Target, an endonuclease from Desulfosarcina widdelii: MSKLEKNWVVYLVRCSDHSLYCGISSDLEKRLECHNQGTGAKYTRSRRPVKLLAASAGMTKSDALKLEYRIKQTPADKKLSVLENLGQDVCRPD

Starting binder, a nanobody (VHH) of 118 residues: QVQLQESGGGLVQPGGSLRLSCAASGSTSNILDSGWYRQVPGKERELVATISRRGVTDFADSARGRFTISRGNAKNTVYLQMNNLKPEDTAVYYCWSNVYRGLYLATWGQGTQVTVSS

The two are predicted to dock like this:
């Protein structure tokens, strides 16, 4: 997969225990299905169902990793707003 | 833009059934996945059920085995079938869909009241 392709998103889910999980994916739909089928991350397997709170517009994998790192360093009560502010497509459809 | 409208709530006796519907209109091709939350006043919202575009589902433990969730693919409607209802199922039920608008965010219906009492 090309490092210059903008098909990666950063996403934030709320787990059944109300905790947050942040990840990146190039196929968000499949990734969410995996989480809720118990074939996703180890963290979410025991905390199903999960609900997507937000996911960014597409970006390069490098940019997605940088944003993911920043969100992981962000306090839980601010993670969603940071993702909303930094993850938007420049051309907002309304 | 996507608008969601719930219907099917009401008053039912314990052991009864209700079917909630959530109709989506507008830019529905931008919908990723959908589901239902519920909220009892004074308590945190509880995710009840989720369904992907391809029909992959999951449920909270409180709903598993009693509720089912389905989608009318061409009709942009999500259903929550609730069987063997109990007083603790009393809540406002909200449907939600994750929608692309510059990024993926949830959109919510207005809520429909479900009351289970004898």
């Amino acid at each position: 997969m090309s490092k210059l392709e903008k098909n990666w998103v950063v996403y934030l889910v709320r787990c059944s225990d109300h905790s947050l999980y942040c990840g990146i994916s190039s196929d968000l739909e499949k990734r969410l299905e995996c989480h809720n089928q118990g074939t996703g991350a180890k963290y979410t397997r025991s905390r199903r169902p999960v609900k997507l709170l937000a996911a960014s517009a597409g970006m390069t994998k490098s940019d997605a990793l940088k944003l993911e790192y920043r969100i992981k360093q962000t306090p839980a009560d601010k993670k969603l707003s940071v993702l909303e502010n930094l993850g938007q497509d420049v051309c907002r459809p309304d | 833009q996507v608008q969601l409208q719930e219907s099917g709530g009401g008053l039912v006796q314990p052991g009864g059934s209700l079917r909630l519907s959530c109709a989506a209109s507008g830019s529905t091709s931008n919908i990723l996945d959908s589901g239902w939350y519920r909220q009892v006043p004074g308590k945190e919202r509880e995710l009840v059920a989720t369904i992907s575009r391809r029909g992959v589902t999951d449920f909270a433990d409180s709903a598993r085995g009693r509720f089912t969730i389905s989608r009318g693919n061409a009709k942009n409607t999500v259903y929550l079938q609730m069987n063997n209802l109990k007083p603790e199922d009393t809540a406002v039920y909200y449907c939600w869909s994750n929608v692309y608008r510059g990024l993926y965010l949830a959109t919510w219906g207005q809520g429909t009241q479900v009351t289970v009492s004898s």

The site spans a target helix carrying L28, E29, E33, N36 and Q37, a loop and strand running from R48 to A57, and the region from L83 to D89. The binder's CDR1 and CDR2 face the helix, its framework covers P49 to K51, and its CDR3 lies along the strand and reaches toward E84 and Q88. Residues are numbered sequentially along each chain, not by an antibody scheme.

Every structure and every shift in affinity here is computed, and none has been measured. Each round changes the working design, the best binder so far, which at first is the starting sequence.

## Round 1: R101G and L105A

What happens when two CDR3 side chains are cut back together?

Result: Predicted affinity falls sharply, and the changes are dropped. Binder R101 has no lasting contact with the target, while L105 rests against target A54 and E84. The variant cannot be placed reliably. Lost packing at 105 or a floppier loop with glycine at 101 could each be responsible.

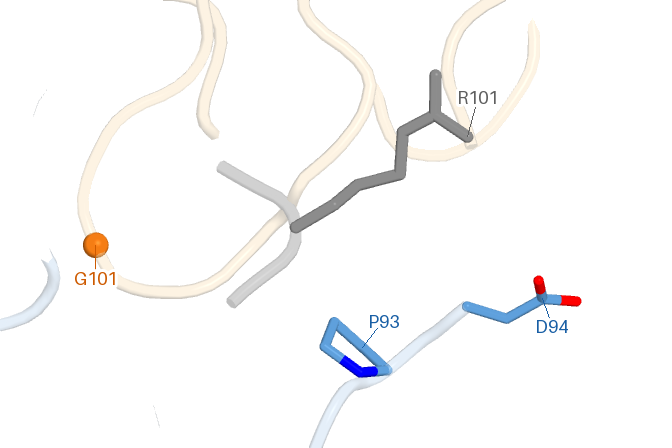
R101G, overlaid on the earlier pose near target P93 and D94, with the old side chain gray, the new one orange and target residues blue. Here and below, any dashes link polar atoms that lie close in one sampled model; the text counts only contacts that most of the models share.

## Round 2: L32E and Y104Q

How do polar side chains fare at position 32 in CDR1 and 104 in CDR3?

Result: The pair brings a steep fall in predicted affinity and is not kept. Binder L32 and Y104 both lean on target L28, and Y104 also forms a backbone hydrogen bond with target A55. No dependable complex emerges. The changes plausibly strip hydrophobic cover from L28 and put an acid beside target E29, but their effects cannot be separated.

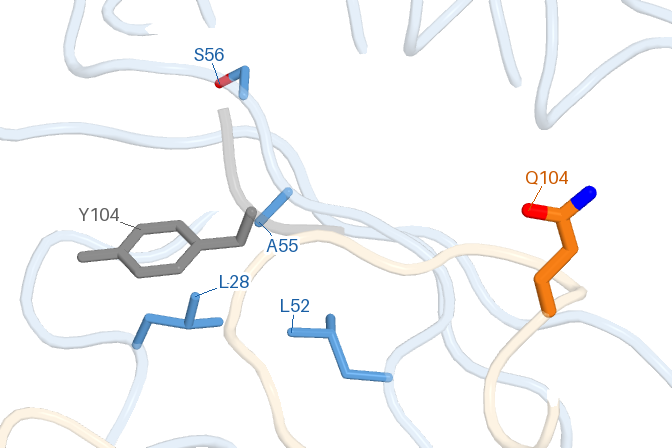
Y104Q, overlaid on the earlier pose, with target L28, L52, A55 and S56.

## Round 3: L103M

What does methionine do in place of this CDR3 leucine?

Result: Predicted affinity rises sharply, and M103 enters the working design. Leucine contacts target S56, E84 and Q88. Methionine keeps these and adds A55 and L83. Its longer, unbranched side chain probably threads farther between the target's strand and helix, reaching nonpolar surface that leucine misses.

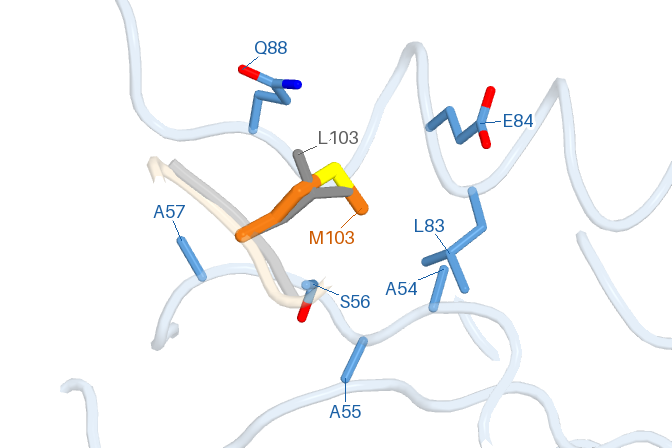
L103M among target A55, S56, L83, E84 and Q88.

## Round 4: R54G

What follows when a CDR2 arginine loses its side chain?

Result: Predicted affinity holds about level, so R54 stays. The arginine's salt bridge to target E33 disappears, and the glycine backbone forms a hydrogen bond to target E29. Either the new bond compensates or the salt bridge contributes little.

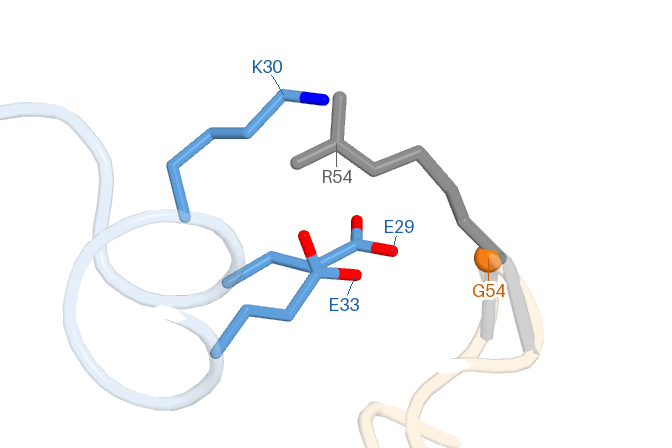
R54G beside target E29, K30 and E33.

## Round 5: G102D

What is the effect of aspartate at this CDR3 glycine?

Result: There is a large fall in predicted affinity, and G102 is retained. In the working design the glycine only brushes target A57, G87, Q88 and D89. With aspartate, the binder's position becomes uncertain. The loop may need a backbone shape that glycine adopts more easily than other residues.

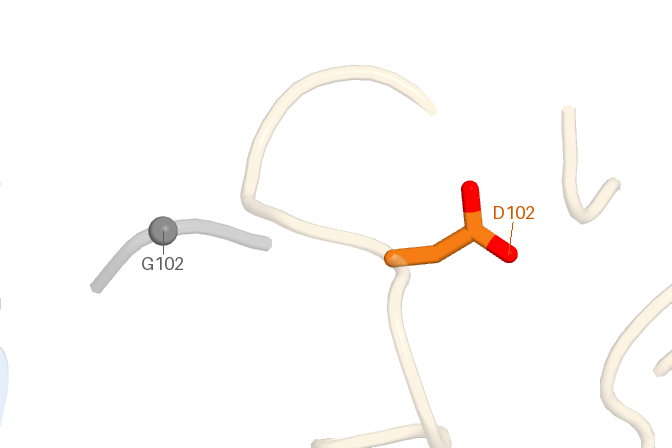
G102D, overlaid on the earlier pose, with no target residue close enough to be drawn.

## Round 6: G102Y

How does an aromatic ring fare at the same position?

Result: Again predicted affinity falls steeply, and the change is discarded. Glycine's light contacts give way to a complex that cannot be modelled with confidence. Since an acid and a neutral aromatic both do poorly, a need for glycine's small size or backbone freedom is likelier than a charge effect.

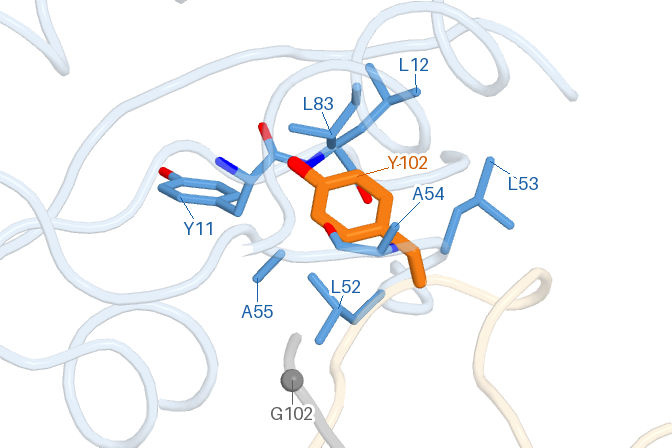
G102Y, overlaid on the earlier pose, with target residues including L52, L53, A54, A55 and L83.

## Round 7: R54I and V56Y

What do isoleucine and tyrosine together do in CDR2?

Result: Predicted affinity falls a long way, and neither is kept. Binder R54 pairs with target E33, and V56 sits against E33 and Q37. The variant has no trustworthy placement. Round 4 suggests that losing the salt bridge is not enough to explain this, so branching at 54, bulk at 56, or both may crowd the helix.

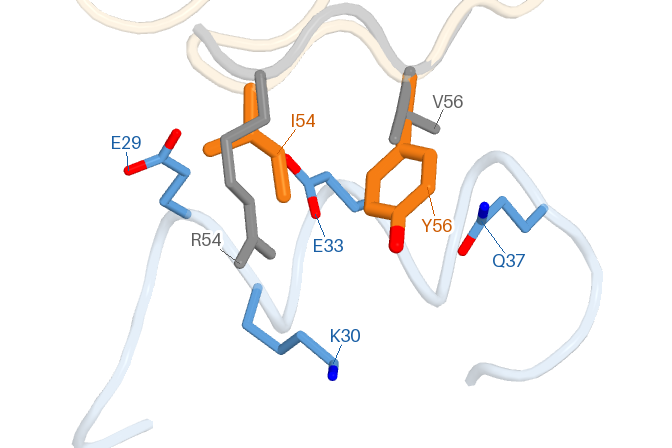
R54I and V56Y, overlaid on the earlier pose, with target E29, K30, E33 and Q37.

## Round 8: M103I

How does isoleucine compare with methionine at 103 in CDR3?

Result: A sharp fall in predicted affinity keeps M103 in place. Methionine reaches target A55, S56, L83, E84 and Q88, whereas isoleucine holds no consistent contact. Binder N98 gains a hydrogen bond to target K51, evidently too little to compensate. All three residues tried at 103 are hydrophobic, so shape seems decisive, with branching next to the backbone least suitable.

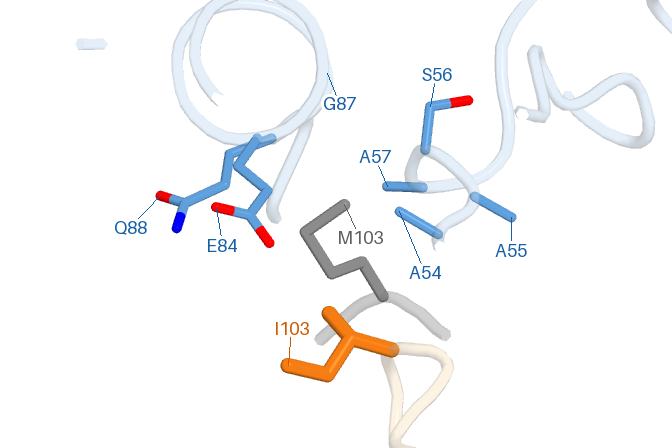
M103I near target A55, S56, E84 and Q88.

## Round 9: D33N

What happens when this CDR1 aspartate becomes a neutral amide?

Result: Predicted affinity falls, and D33 stays. Both side chains just graze target L32, so the local contacts do not explain the outcome. Elsewhere, binder Y37 loses target K51 and L105 loses target A54, although binder R64 also moves away from the like charge of target R48. D33 may act indirectly, by holding the binder's loops in position.

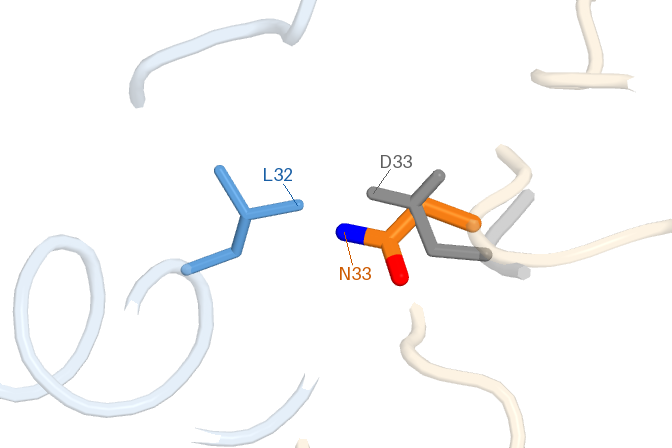
D33N next to target L32.

## Round 10: D33E

What if position 33 keeps its charge but grows longer?

Result: Predicted affinity falls sharply, and the change is set aside. Where aspartate only grazes target L32, glutamate forms a hydrogen bond to the backbone of target L52. That added bond gives no account of the fall. Together with round 9, the outcome suggests that both aspartate's length and its charge matter.

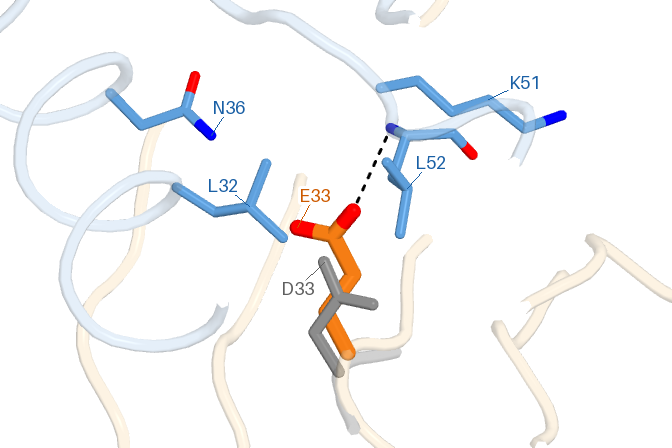
D33E with target L32, N36, K51 and L52.

## Round 11: L32F and R53Y

How does the target helix receive aromatic side chains from CDR1 and CDR2?

Result: The fall in predicted affinity is large, and both are dropped. Binder F32 keeps leucine's contacts with target L28 and E29 and adds L52, but Y53 hardly meets E29, against which arginine rests. Binder S52 gains a hydrogen bond to E29 and R54 a salt bridge to target D27, while binder D33 comes close to the like-charged E29. The framework loses contacts with target H18, P49 and K51. The whole binder seems to shift, and neither change can be singled out.

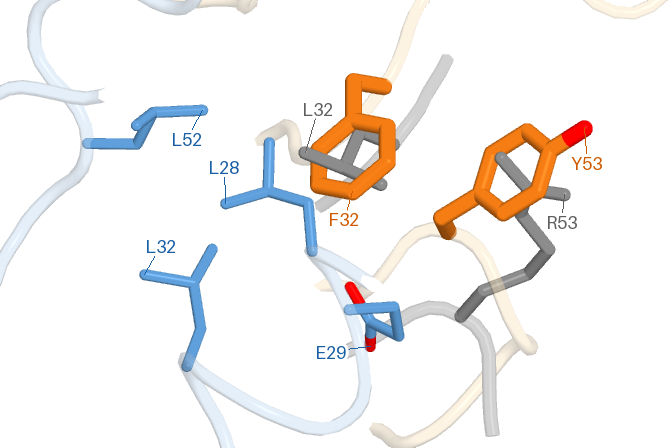
L32F and R53Y with target L28, E29, L32 and L52.

## Round 12: Y100M

What does methionine do in place of this CDR3 tyrosine?

Result: Predicted affinity falls steeply, so Y100 remains. The tyrosine makes only glancing contact with target A57 in the working design, yet without it the binder finds no reliable position. So slight a contact does not explain the outcome. The ring may instead support the shape of CDR3.

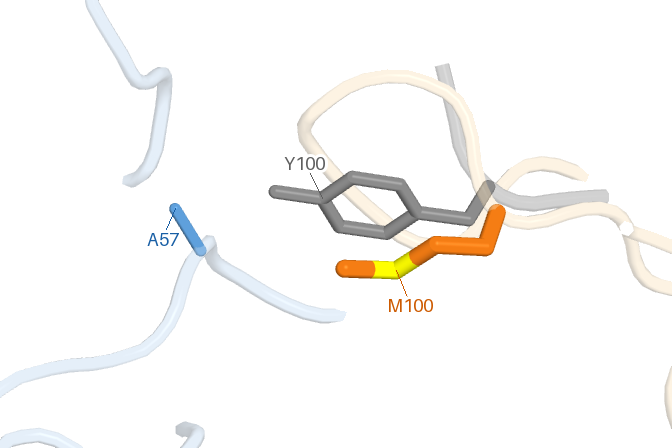
Y100M near target A57.

## Round 13: D58G

What follows when an aspartate in CDR2 is reduced to glycine?

Result: Predicted affinity rises, and G58 is carried forward. Aspartate touches target N36 and P49 and forms a salt bridge with target R48, while glycine has no lasting contact. The backbones of binder R53 and R54 gain hydrogen bonds to target E29, and binder R64 no longer sits near R48. Holding a charged group at this spot may cost more than its salt bridge repays.

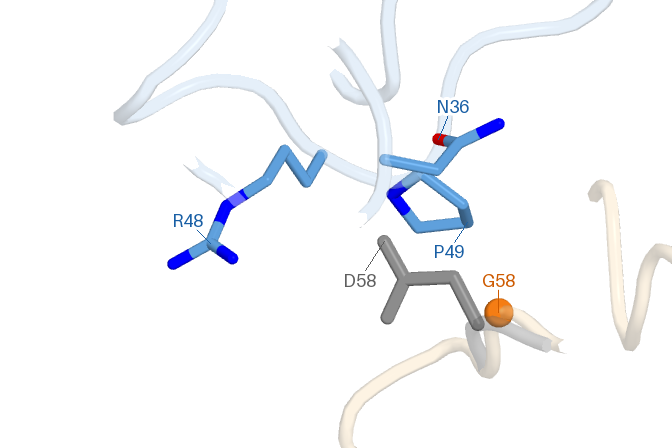
D58G beside target N36, R48 and P49.

## Round 14: A106E

What does glutamate do at the end of CDR3?

Result: Predicted affinity is essentially unchanged, and A106 stays. Alanine lightly touches target K51 and L53, whereas glutamate forms a salt bridge with K51 and lies against L53. Meanwhile the backbone hydrogen bonds from binder R53 and R54 to target E29 are lost, as is the contact between binder L105 and target A54. Gains and losses may cancel.

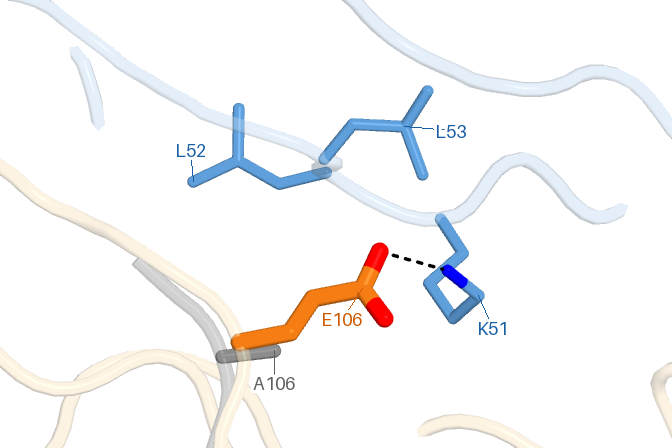
A106E with target K51, L52 and L53.

## Round 15: G58S and A106E

How does that glutamate fare alongside serine at 58 in CDR2?

Result: The pair leaves predicted affinity about where it is and is not adopted. Unlike glycine, binder S58 meets target N36 and forms a hydrogen bond to its backbone. E106 again engages target K51 and L53, and binder M103 adds target G87. The contacts lost in round 14 are lost here too, so the interface seems rearranged without a net gain.

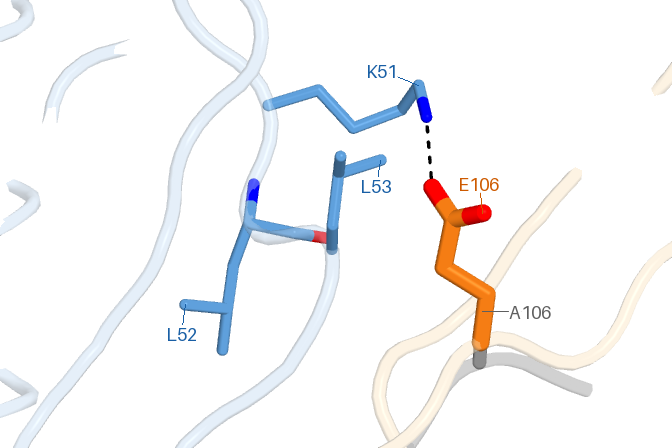
A106E, from the paired change, with target K51, L52 and L53.

## Round 16: L32H and M103I

What do histidine in CDR1 and isoleucine in CDR3 do together?

Result: Predicted affinity falls sharply, and the working design stands. Binder H32 loses leucine's hold on target L28 and E29, and I103 only skims target Q88, giving up methionine's broad packing. The CDR2 backbone bonds to E29 also go, and binder R64 returns near target R48. M103I alone causes a large predicted fall in round 8, so the cost of histidine remains unknown.

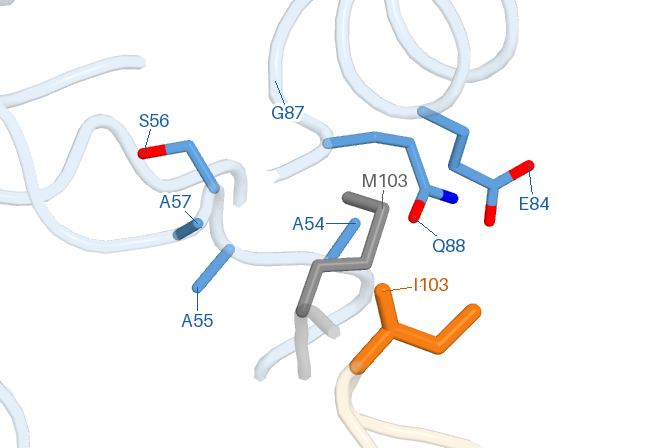
M103I, from the paired change, near target A55, S56, E84 and Q88.

## Round 17: G58S

What does serine at 58 do by itself?

Result: No real change in predicted affinity appears, and G58 stays. Serine adds a contact with target N36 that glycine lacks. Their similar outcomes suggest that the gain in round 13 comes from removing aspartate, with a small neutral residue serving in its place.

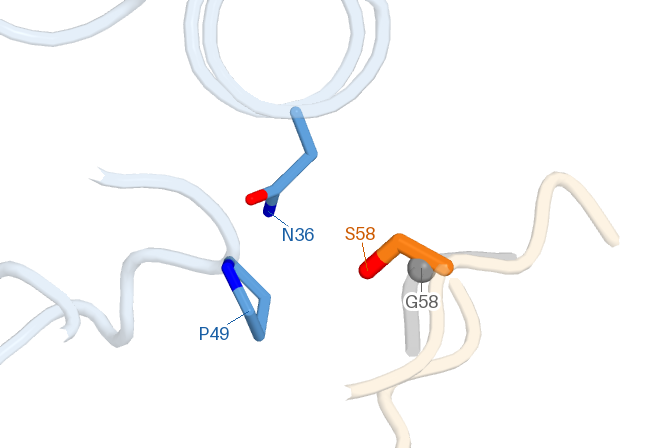
G58S beside target N36 and P49.

## Round 18: V56L

How does leucine compare with valine at this CDR2 position?

Result: Predicted affinity stays roughly the same, so V56 is kept. Valine contacts target E33 and Q37, and leucine only E33. The backbone bonds from binder R53 and R54 to target E29 vanish as well, which suggests they are dispensable. A modestly larger aliphatic side chain appears to be tolerated here.

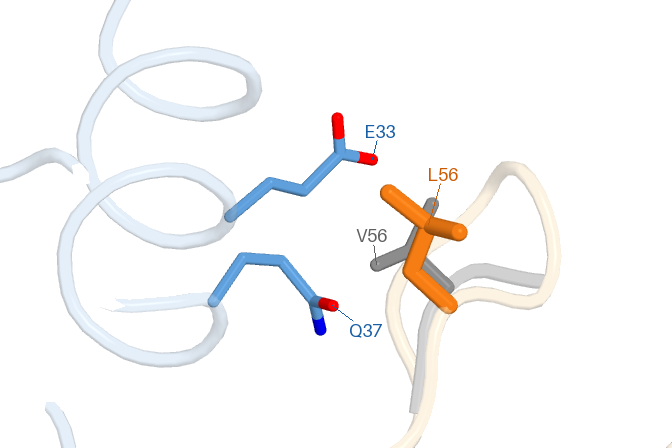
V56L with target E33 and Q37.

## Round 19: Y104W and A106E

What happens when tryptophan and glutamate enter CDR3 together?

Result: Predicted affinity rises, and both changes join the working design. Like tyrosine, binder W104 rests on target L28 and A55 and forms a backbone hydrogen bond with A55. E106 makes the same gains at target K51 and L53, with the same losses elsewhere, as in round 14. Since A106E alone is neutral, the rise points to tryptophan, by itself or in partnership with the glutamate. Its contacts do not show why, though the larger ring may cover the hydrophobic patch more fully.

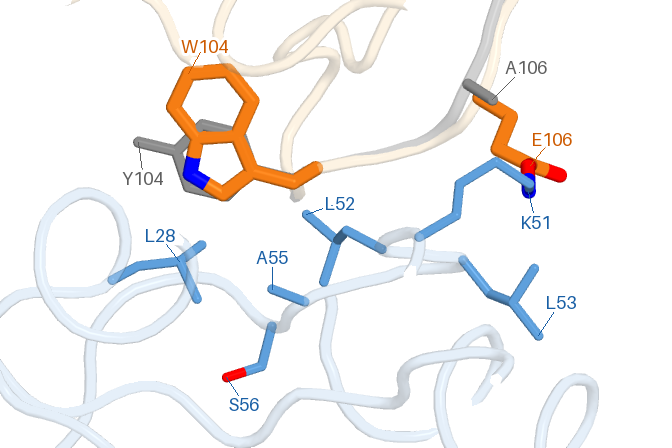
Y104W and A106E with target L28, K51, L53 and A55.

## The final design

The best design overall carries D58G, L103M, Y104W and A106E. Its predicted affinity is far higher than the starting binder's, and its interface is modelled with confidence.

Final sequence: QVQLQESGGGLVQPGGSLRLSCAASGSTSNILDSGWYRQVPGKERELVATISRRGVTGFADSARGRFTISRGNAKNTVYLQMNNLKPEDTAVYYCWSNVYRGMWLETWGQGTQVTVSS

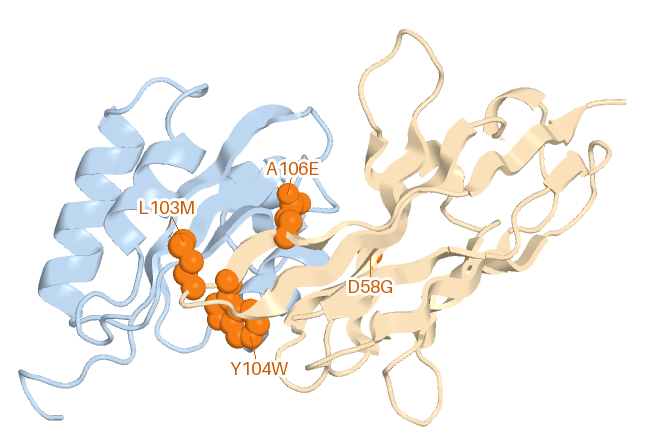
The whole final complex, with the target pale blue, the binder pale orange and the side chains that differ from the start as orange spheres.

## What this target wants

The predictions favor a CDR3 fitted closely along the target strand. Binder position 103 does best with long, unbranched methionine reaching between target A55 and L83. Position 104 favors a large aromatic over target L28, with its backbone bonded to A55. Tryptophan leads there, though it is tried only with E106, whose salt bridge to target K51 brings no predicted gain alone.

On the target helix, the favored design sets binder L32 against L28 and E29, and S52, R53 and R54 against the acidic E29 and E33, although R54 can give way to glycine. Position 56 accepts valine or leucine, and 58 prefers a small neutral residue to aspartate. Binder Y37, L47 and W96 meet target K51 but are never varied.

The predictions argue against isoleucine at 103 and against replacing binder D33, Y100 or G102, however slight their contacts can look. Polar residues at 32 and 104, aromatics at 32 and 53, isoleucine at 54 with tyrosine at 56, and trimming 101 and 105 all fare poorly, but only as pairs. Throughout, the predictions reward shape and fit more dependably than an added salt bridge or hydrogen bond.